# Minibinder variants against a radical SAM protein

The target is a radical SAM protein, or possibly one domain of it. Its binding site consists of two helices and the short loop joining them, a surface where hydrophobic side chains lie among polar and charged ones.

Target sequence: MSWNFIIDDRLGIPLPHFEKEWEEYTEEERSIILLHWEEIRGTIPDHVKRLERIIIAKQNQLNIEDNFKYSCQLNSEIADLAGTINELHLWFRVNQDVTASAAHH

Starting binder sequence: SRILEQARELLARPEELTEEEFDLFFEYVDSQARLEAALEEEEAQEAGEEEPEDGPPARLRRSDRESKGEVERLARELREARAEFRRARQ

Predicted complex (target, then binder):
Amino acid sequence: MSWNFIIDDRLGIPLPHFEKEWEEYTEEERSIILLHWEEIRGTIPDHVKRLERIIIAKQNQLNIEDNFKYSCQLNSEIADLAGTINELHLWFRVNQDVTASAAHH
Amino acid sequence: SRILEQARELLARPEELTEEEFDLFFEYVDSQARLEAALEEEEAQEAGEEEPEDGPPARLRRSDRESKGEVERLARELREARAEFRRARQ
């Protein structure tokens, strides 16, 4: 197959990888790919909720941490998780954005 | 905030800082820039035409944001202190 979905370690979800341009796939191939993506996209809200719980736990630790080195480490981890959540939200909207953009192509 | 207060306490005696402590300060500045970028992105998403009912979690509310001006002042003070520290070691 000239496409597959590979787990992104940081996001924790499979992302599509294509060997050719989107326009070079047949309508049947594109339909199959989008169906797979819809299944993966449906898991994104649970991933976001999991990361939110981790952020809250780290914020609670930060509020009582007296060691500057560990405080900086917690802050860095929170920033990384916040960025990951924002990226997951963008991926969740891909079909919505594609639908809106398709009106221009 | 707690981290910024800890940072200011350490910078009150810059001659006692180690190279590792300077590295930690610069890591803090970097993490704050990344958090600020994430908050700006969340704000841009919220400024979209409709905000989802399950919108961004409370962890990104502005109440958790350090003052950008205070972080920039800390970065300047850190660069000056590190330069003096390195001169003293030569």

The binder has 90 residues. At the start, its helix 1 lies by the target's loop and Phe68, helix 2 follows the target from Phe68 to Asn86, and helix 3 reaches target Glu52, Ile55 and Gln59. All structures and outcomes here are computed predictions, and real binding may differ. Each round mutates the parent, meaning the best design so far, and is compared with it.

## Round 1: R34E

R34E ranks lower than the parent. Binder Arg34, in helix 2, forms a salt bridge with target Asp80, hydrogen-bonds to Ser76 and rests against Ala79. The glutamate variant cannot be placed on the target with confidence, so its contacts are unknown. Reversing the charge probably turns the attraction to Asp80 into repulsion. Arg34 stays.

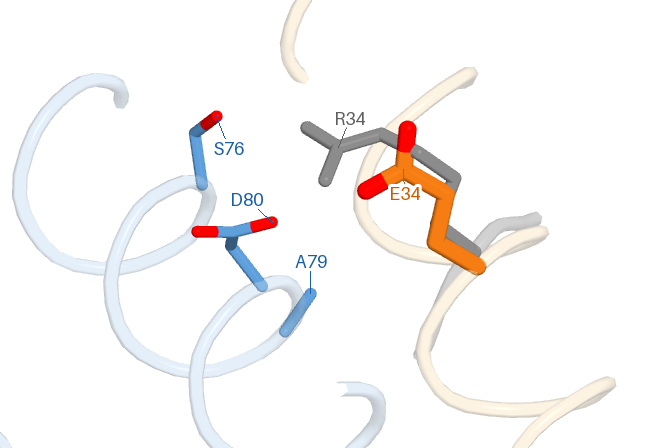
R34E beside target Ser76, Ala79 and Asp80, with the old side chain in gray, the new one in orange and target residues in blue. The close-ups each come from a single predicted structure, whose polar contacts are dashed; a bond that most other predictions lack is treated as absent in the text.

## Round 2: R2Y/L35P

With R2Y/L35P, predicted binding is far weaker. In the parent, Arg2 of helix 1 touches target Ile64, hydrogen-bonds to the Glu65 backbone and pairs with Asp66, while binder Leu35 covers target Ala79. No reliable bound arrangement emerges for the variant. Tyrosine cannot form the salt bridge, and proline, which lacks a backbone amide hydrogen, may distort helix 2. This round cannot separate the two effects, and both mutations are dropped.

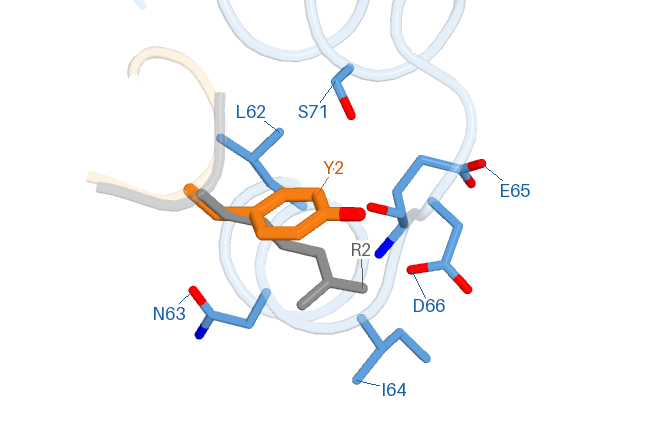
R2Y, with the variant laid onto the parent's pose, near target Leu62, Asn63, Ile64, Glu65, Asp66 and Ser71.

## Round 3: E27M/P57L

Predicted affinity increases greatly with E27M/P57L. Binder Glu27 in helix 2 has no lasting contact, whereas Met27 lies against target Cys72 and Gln73. In helix 3, Pro57 touches target Glu52, and its replacement leucine only grazes target Ile85.

Helix 2 also gains contacts along its length: Leu24 with target Cys72, Tyr28 with target Asn75, and a hydrogen bond from Glu42 to target His89. Binder Gln6 and Ser31 lose hydrogen bonds to the target's Asp66 backbone and Asn75, respectively, and binder Arg34 leaves target Ala79. A flexible, nonpolar methionine plausibly seats helix 2 better, but removing the proline may matter too, so neither earns the credit alone. This variant becomes the parent.

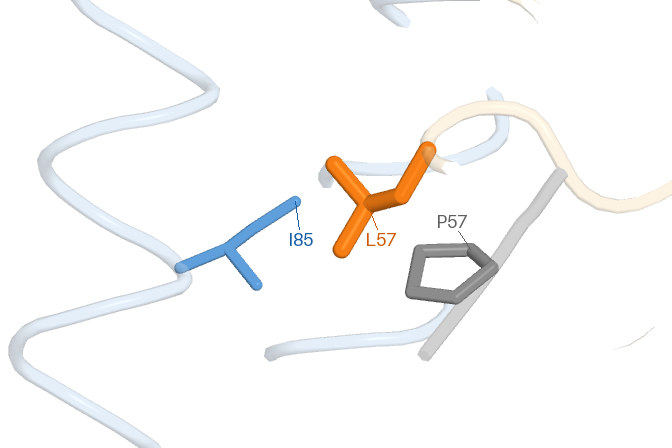
P57L near target Ile85, with the old binder laid onto the new pose.

## Round 4: A7V/R59H

A7V/R59H ranks about level with the parent. In helix 1, Val7 touches target Phe68 just as alanine does. In helix 3, Arg59 only brushes target Gln59, while His59 settles against target Ile56. Other contacts are traded: binder Arg34 replaces Leu35 on target Ala79, for example, and binder Gln6 regains a hydrogen bond as Glu42 loses one. The gains and losses may cancel, and neither mutation is kept.

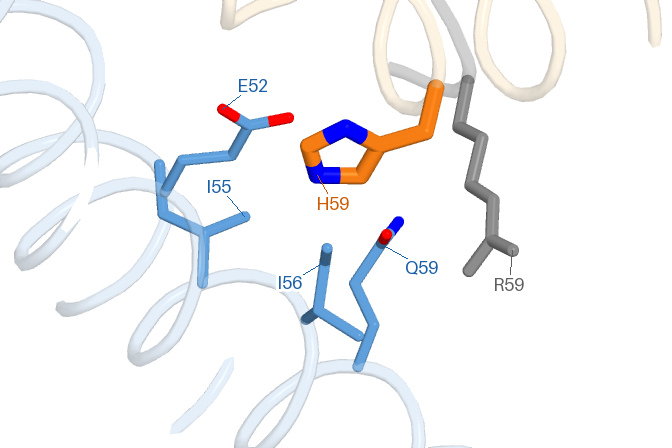
R59H with target Glu52, Ile55, Ile56 and Gln59.

## Round 5: E42I

By the model, E42I is more likely to bind. Binder Glu42 in helix 2 touches and hydrogen-bonds to target His89. Isoleucine gives up that bond but fits against target Ile85, Asn86 and His89, suggesting that nonpolar coverage is worth more here than the polar link. Binder Gln45 also gains a hydrogen bond to target Asn86, and binder Leu57 and Leu60 settle onto target Ile85 and Gln59, respectively. E42I is carried forward.

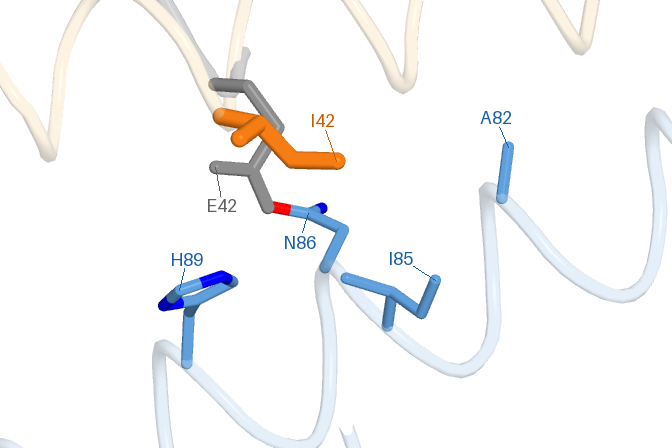
E42I among target Ala82, Ile85, Asn86 and His89.

## Round 6: R59L

R59L leaves predicted affinity essentially unchanged. The parent's Arg59 only skims target Ile56 and Gln59, and leucine makes no persistent contact. There seems to be little to lose at this helix 3 position, and the shorter side chain finds no new partner. The parent is retained.

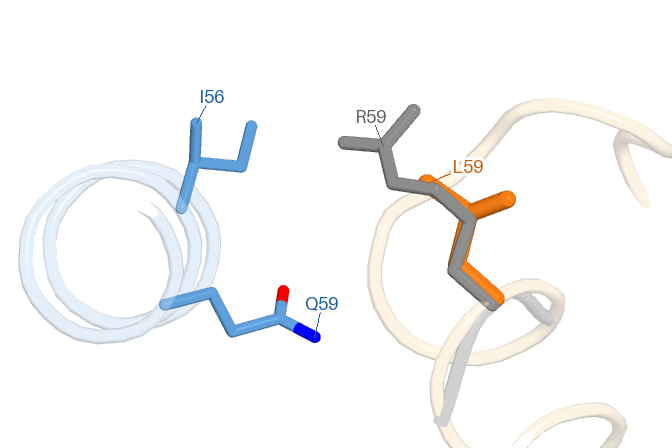
R59L near target Ile56 and Gln59.

## Round 7: F25L

Predicted binding is stronger with F25L. Both side chains at this helix 2 position lie against target Phe68, so the local contact does not explain the gain. Elsewhere, binder Ile3 picks up target Leu62 and Asn75, binder Leu57 moves from target Ile85 to Glu52, and binder Leu60 leaves target Ile55. The smaller leucine may let neighbouring helix 1 sit more snugly. The mutation joins the parent.

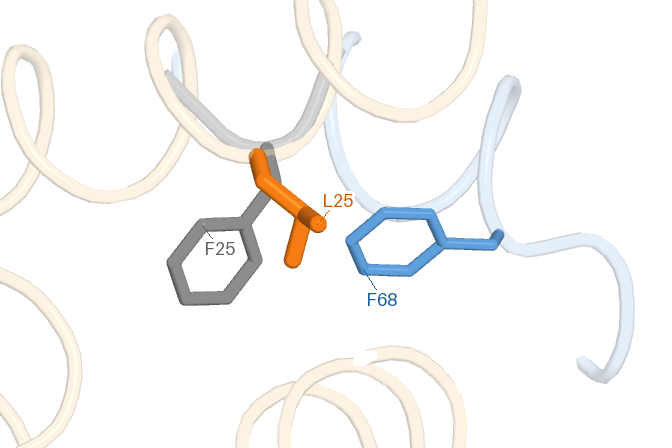
F25L beside target Phe68.

## Round 8: Q6R/Y28F

Q6R/Y28F is about as likely to bind as the parent, by the model. Binder Gln6 in helix 1 hydrogen-bonds to the target's Glu65 backbone and Ser71 and touches Phe68; arginine keeps only the Phe68 contact. Nearby, binder Arg2 shifts its hydrogen bond from the backbone of target Glu65 to that of Ile64. In helix 2, Phe28 meets target Asn75 as tyrosine does. The Gln6 hydrogen bonds appear dispensable, at least in this pairing. Neither mutation is adopted.

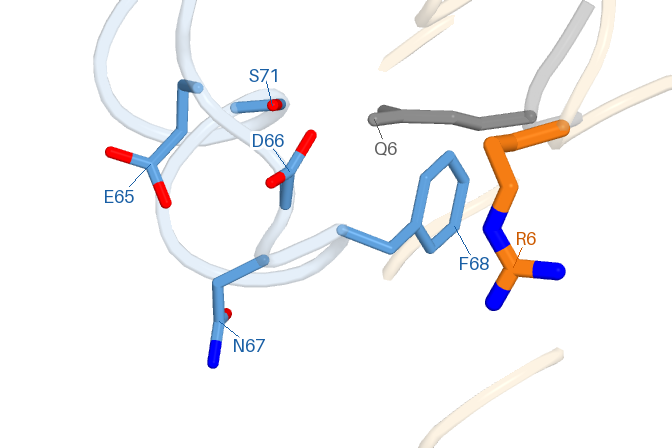
Q6R with target Glu65, Asp66, Asn67, Phe68 and Ser71.

## Round 9: E41L/P56N

Predicted affinity holds steady with E41L/P56N. In helix 2, Leu41 keeps glutamate's contact with target Asn86 but cannot keep its hydrogen bond. In the loop before helix 3, Pro56 touches target Glu52; asparagine does too, adding a hydrogen bond to it and a contact with target Ile56. One polar link may offset the other, or both may matter little. The parent stands.

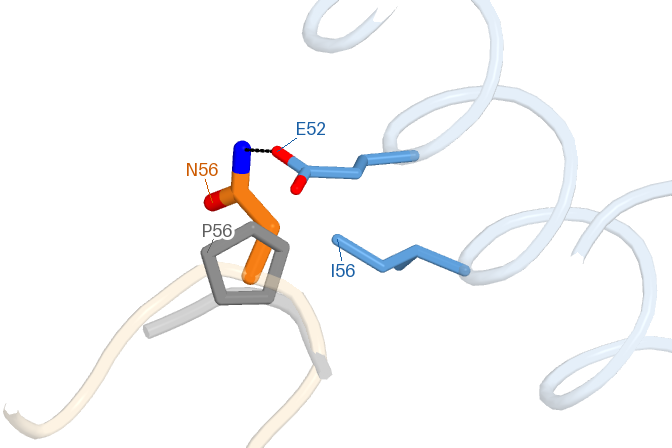
P56N beside target Glu52 and Ile56.

## Round 10: P56A

P56A ranks about the same as the parent. Alanine extends this loop position's contact from target Glu52 to Ile55 and Ile56 as well. Among other shifts, binder Glu46 gains a hydrogen bond to target His89 as binder Ile42 loses touch with it, and binder Leu57 leaves target Glu52. Contact seems to be redistributed without net benefit, and Pro56 remains.

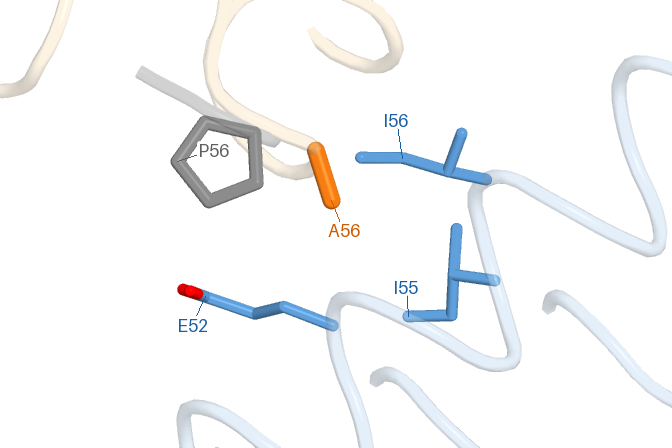
P56A with target Glu52, Ile55 and Ile56.

## Round 11: Y28F/F85H

Y28F/F85H makes no clear difference to predicted binding. Binder residue 28 rests against target Asn75 with or without its hydroxyl, which suggests, as in round 8, that the ring supplies the contact. Binder residue 85 in helix 3 has no stable contact with the target as either phenylalanine or histidine. Neither mutation is carried forward.

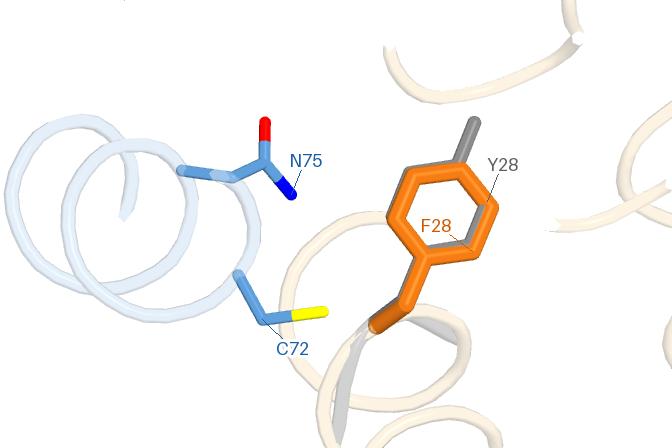
Y28F near target Cys72 and Asn75.

## Round 12: S31M

Predicted affinity decreases with S31M. Binder Ser31, in helix 2, lightly touches target Asn75, Ser76 and Ala79. Methionine makes fuller contact with Ser76 and Ala79, but binder Met27, a turn away, loses target Gln73. The helices probably run too close here to take a long side chain without disturbing its neighbours. Ser31 is kept.

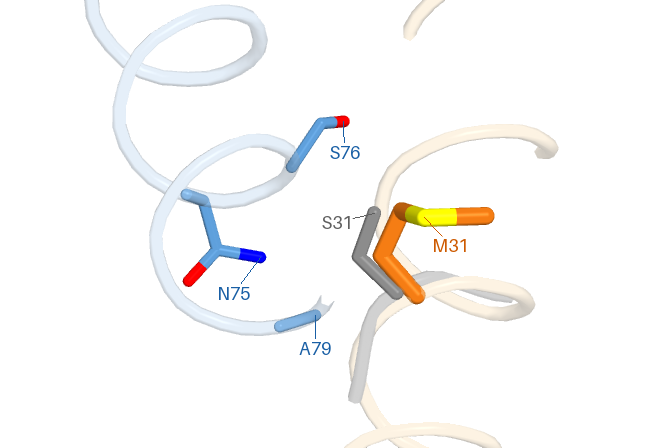
S31M with target Asn75, Ser76 and Ala79.

## Round 13: A7I

A7I is less likely to bind, according to the model. Alanine and isoleucine both touch target Phe68 from helix 1, and binder Leu57 and Leu60 even gain contacts with target Ile85 and Ile55, so the contacts do not account for the drop. Since valine is tolerated alongside R59H in round 4, isoleucine may just exceed the room available. Ala7 stays.

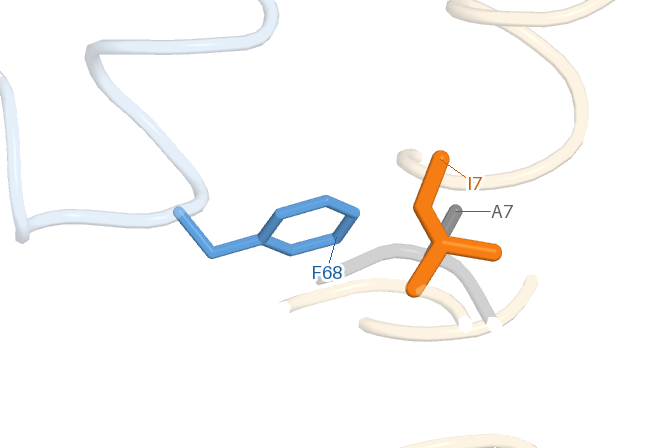
A7I beside target Phe68.

## Round 14: R2S

With R2S, the design ranks roughly level with the parent. Binder Arg2 touches target Asn63 and Ile64, hydrogen-bonds to the Glu65 backbone and forms a salt bridge with Asp66. Serine holds none of these contacts. Interactions at the tip of helix 1 may be worth little because water competes for them. This also points to L35P as the likelier cause of the drop in round 2, although tyrosine could carry its own penalty. The parent keeps Arg2.

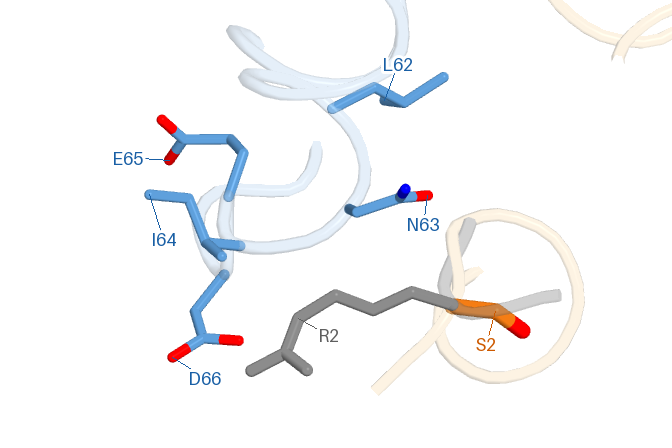
R2S near target Leu62, Asn63, Ile64, Glu65 and Asp66.

## Round 15: L10Q

Predicted binding is much the same with L10Q. Glutamine preserves leucine's contact with target Phe68 from helix 1, though binder Ile3 loses its own contact with that ring. The methylene groups of glutamine may offer enough nonpolar surface to stand in for leucine. The mutation is not retained.

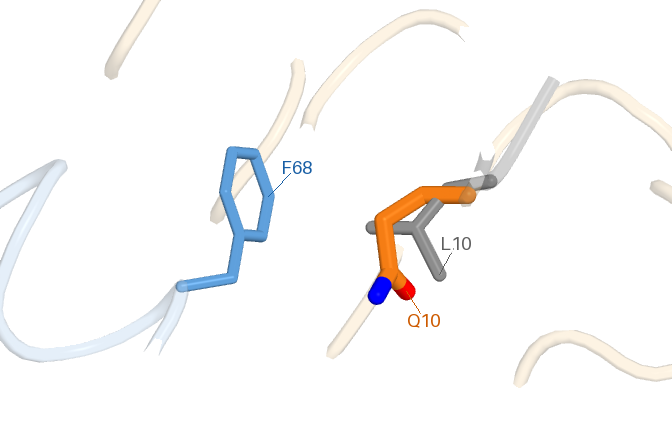
L10Q beside target Phe68.

## Round 16: Q32T

Q32T has no clear effect on predicted affinity. Threonine, though shorter, keeps glutamine's hydrogen bond from helix 2 to target Asn75, which may be why it is tolerated. Binder Ser31 gains a hydrogen bond to the same asparagine, and binder Arg34 and Leu35 pick up target Ala79 and Ile78, respectively, without raising the rank. Gln32 remains.

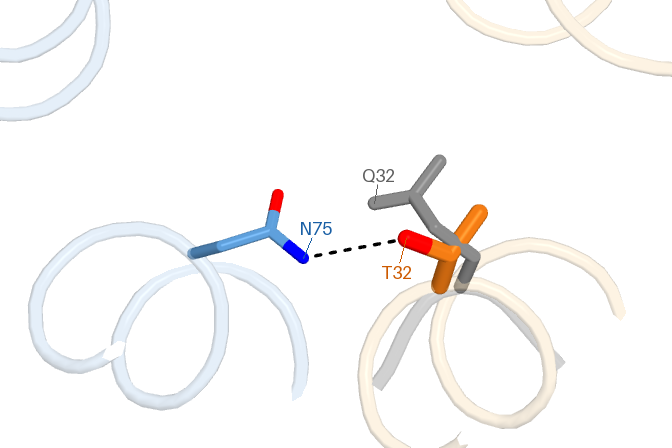
Q32T next to target Asn75.

## Round 17: P56A/S67N

P56A/S67N ranks on a par with the parent. As in round 10, binder Ala56 adds target Ile55 and Ile56 to proline's contact with Glu52, while binder Leu57 leaves target Glu52 and binder Leu60 gains target Ile55. Binder residue 67 in helix 3 has no sustained contact as serine or asparagine, so it probably contributes little. The parent is unchanged.

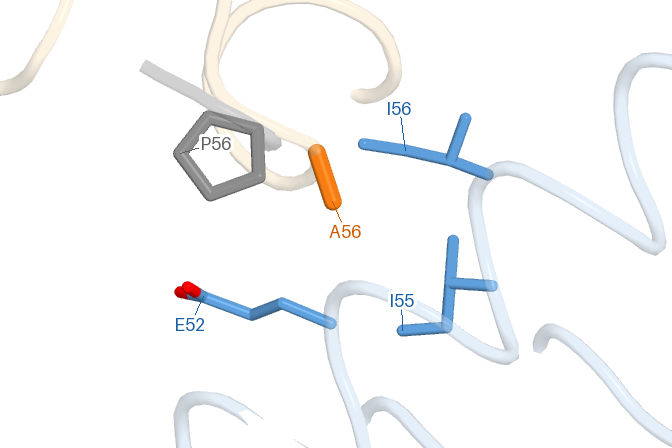
P56A alongside target Glu52, Ile55 and Ile56.

## The best design

The best design overall is the round 7 variant, which carries F25L/E27M/E42I/P57L. It ranks far higher than the start, and its interface is predicted with confidence.

Final binder sequence: SRILEQARELLARPEELTEEEFDLLFMYVDSQARLEAALEEIEAQEAGEEEPEDGPLARLRRSDRESKGEVERLARELREARAEFRRARQ

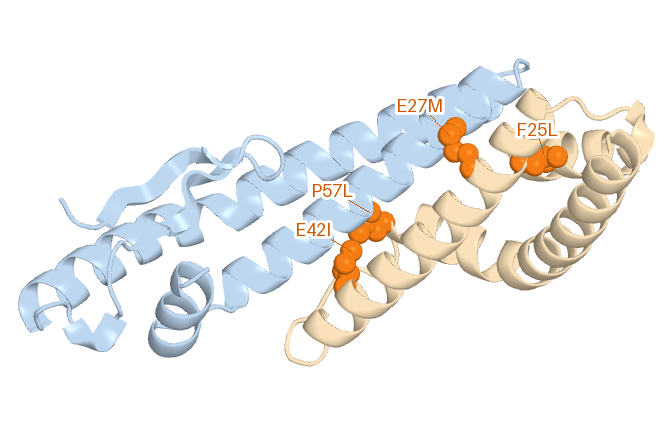
The whole final complex, with the target in pale blue, the binder in pale orange and side chains that differ from the start as orange spheres.

## What this target wants from a binder

The predictions favor a binder helix laid along the target from Phe68 to His89, with nonpolar side chains toward both ends. At one end, binder Ile3, Ala7, Leu10, Leu24 and Leu25 gather around target Phe68, and leucine is preferred to phenylalanine at 25. At the other, isoleucine at 42 suits target Ile85, Asn86 and His89 better than glutamate. Binder Met27, on target Cys72 and Gln73, and binder Leu57 give the largest predicted gain, though only as a tested pair.

Between the ends, the favored design has a positive residue at 34 facing target Asp80, an aromatic ring at 28 and a hydrogen-bonding side chain at 32 by target Asn75, and a helix-compatible nonpolar residue at 35 over target Ala79. Binder positions 6, 10, 41, 56 and 59 accept the substitutions tried, and position 2 accepts serine despite losing its contacts.

The predictions argue against a negative charge at 34 and probably against proline at 35. They also favor keeping binder positions 7 and 31 small, since isoleucine at the first and methionine at the second each weaken predicted binding even while touching the target.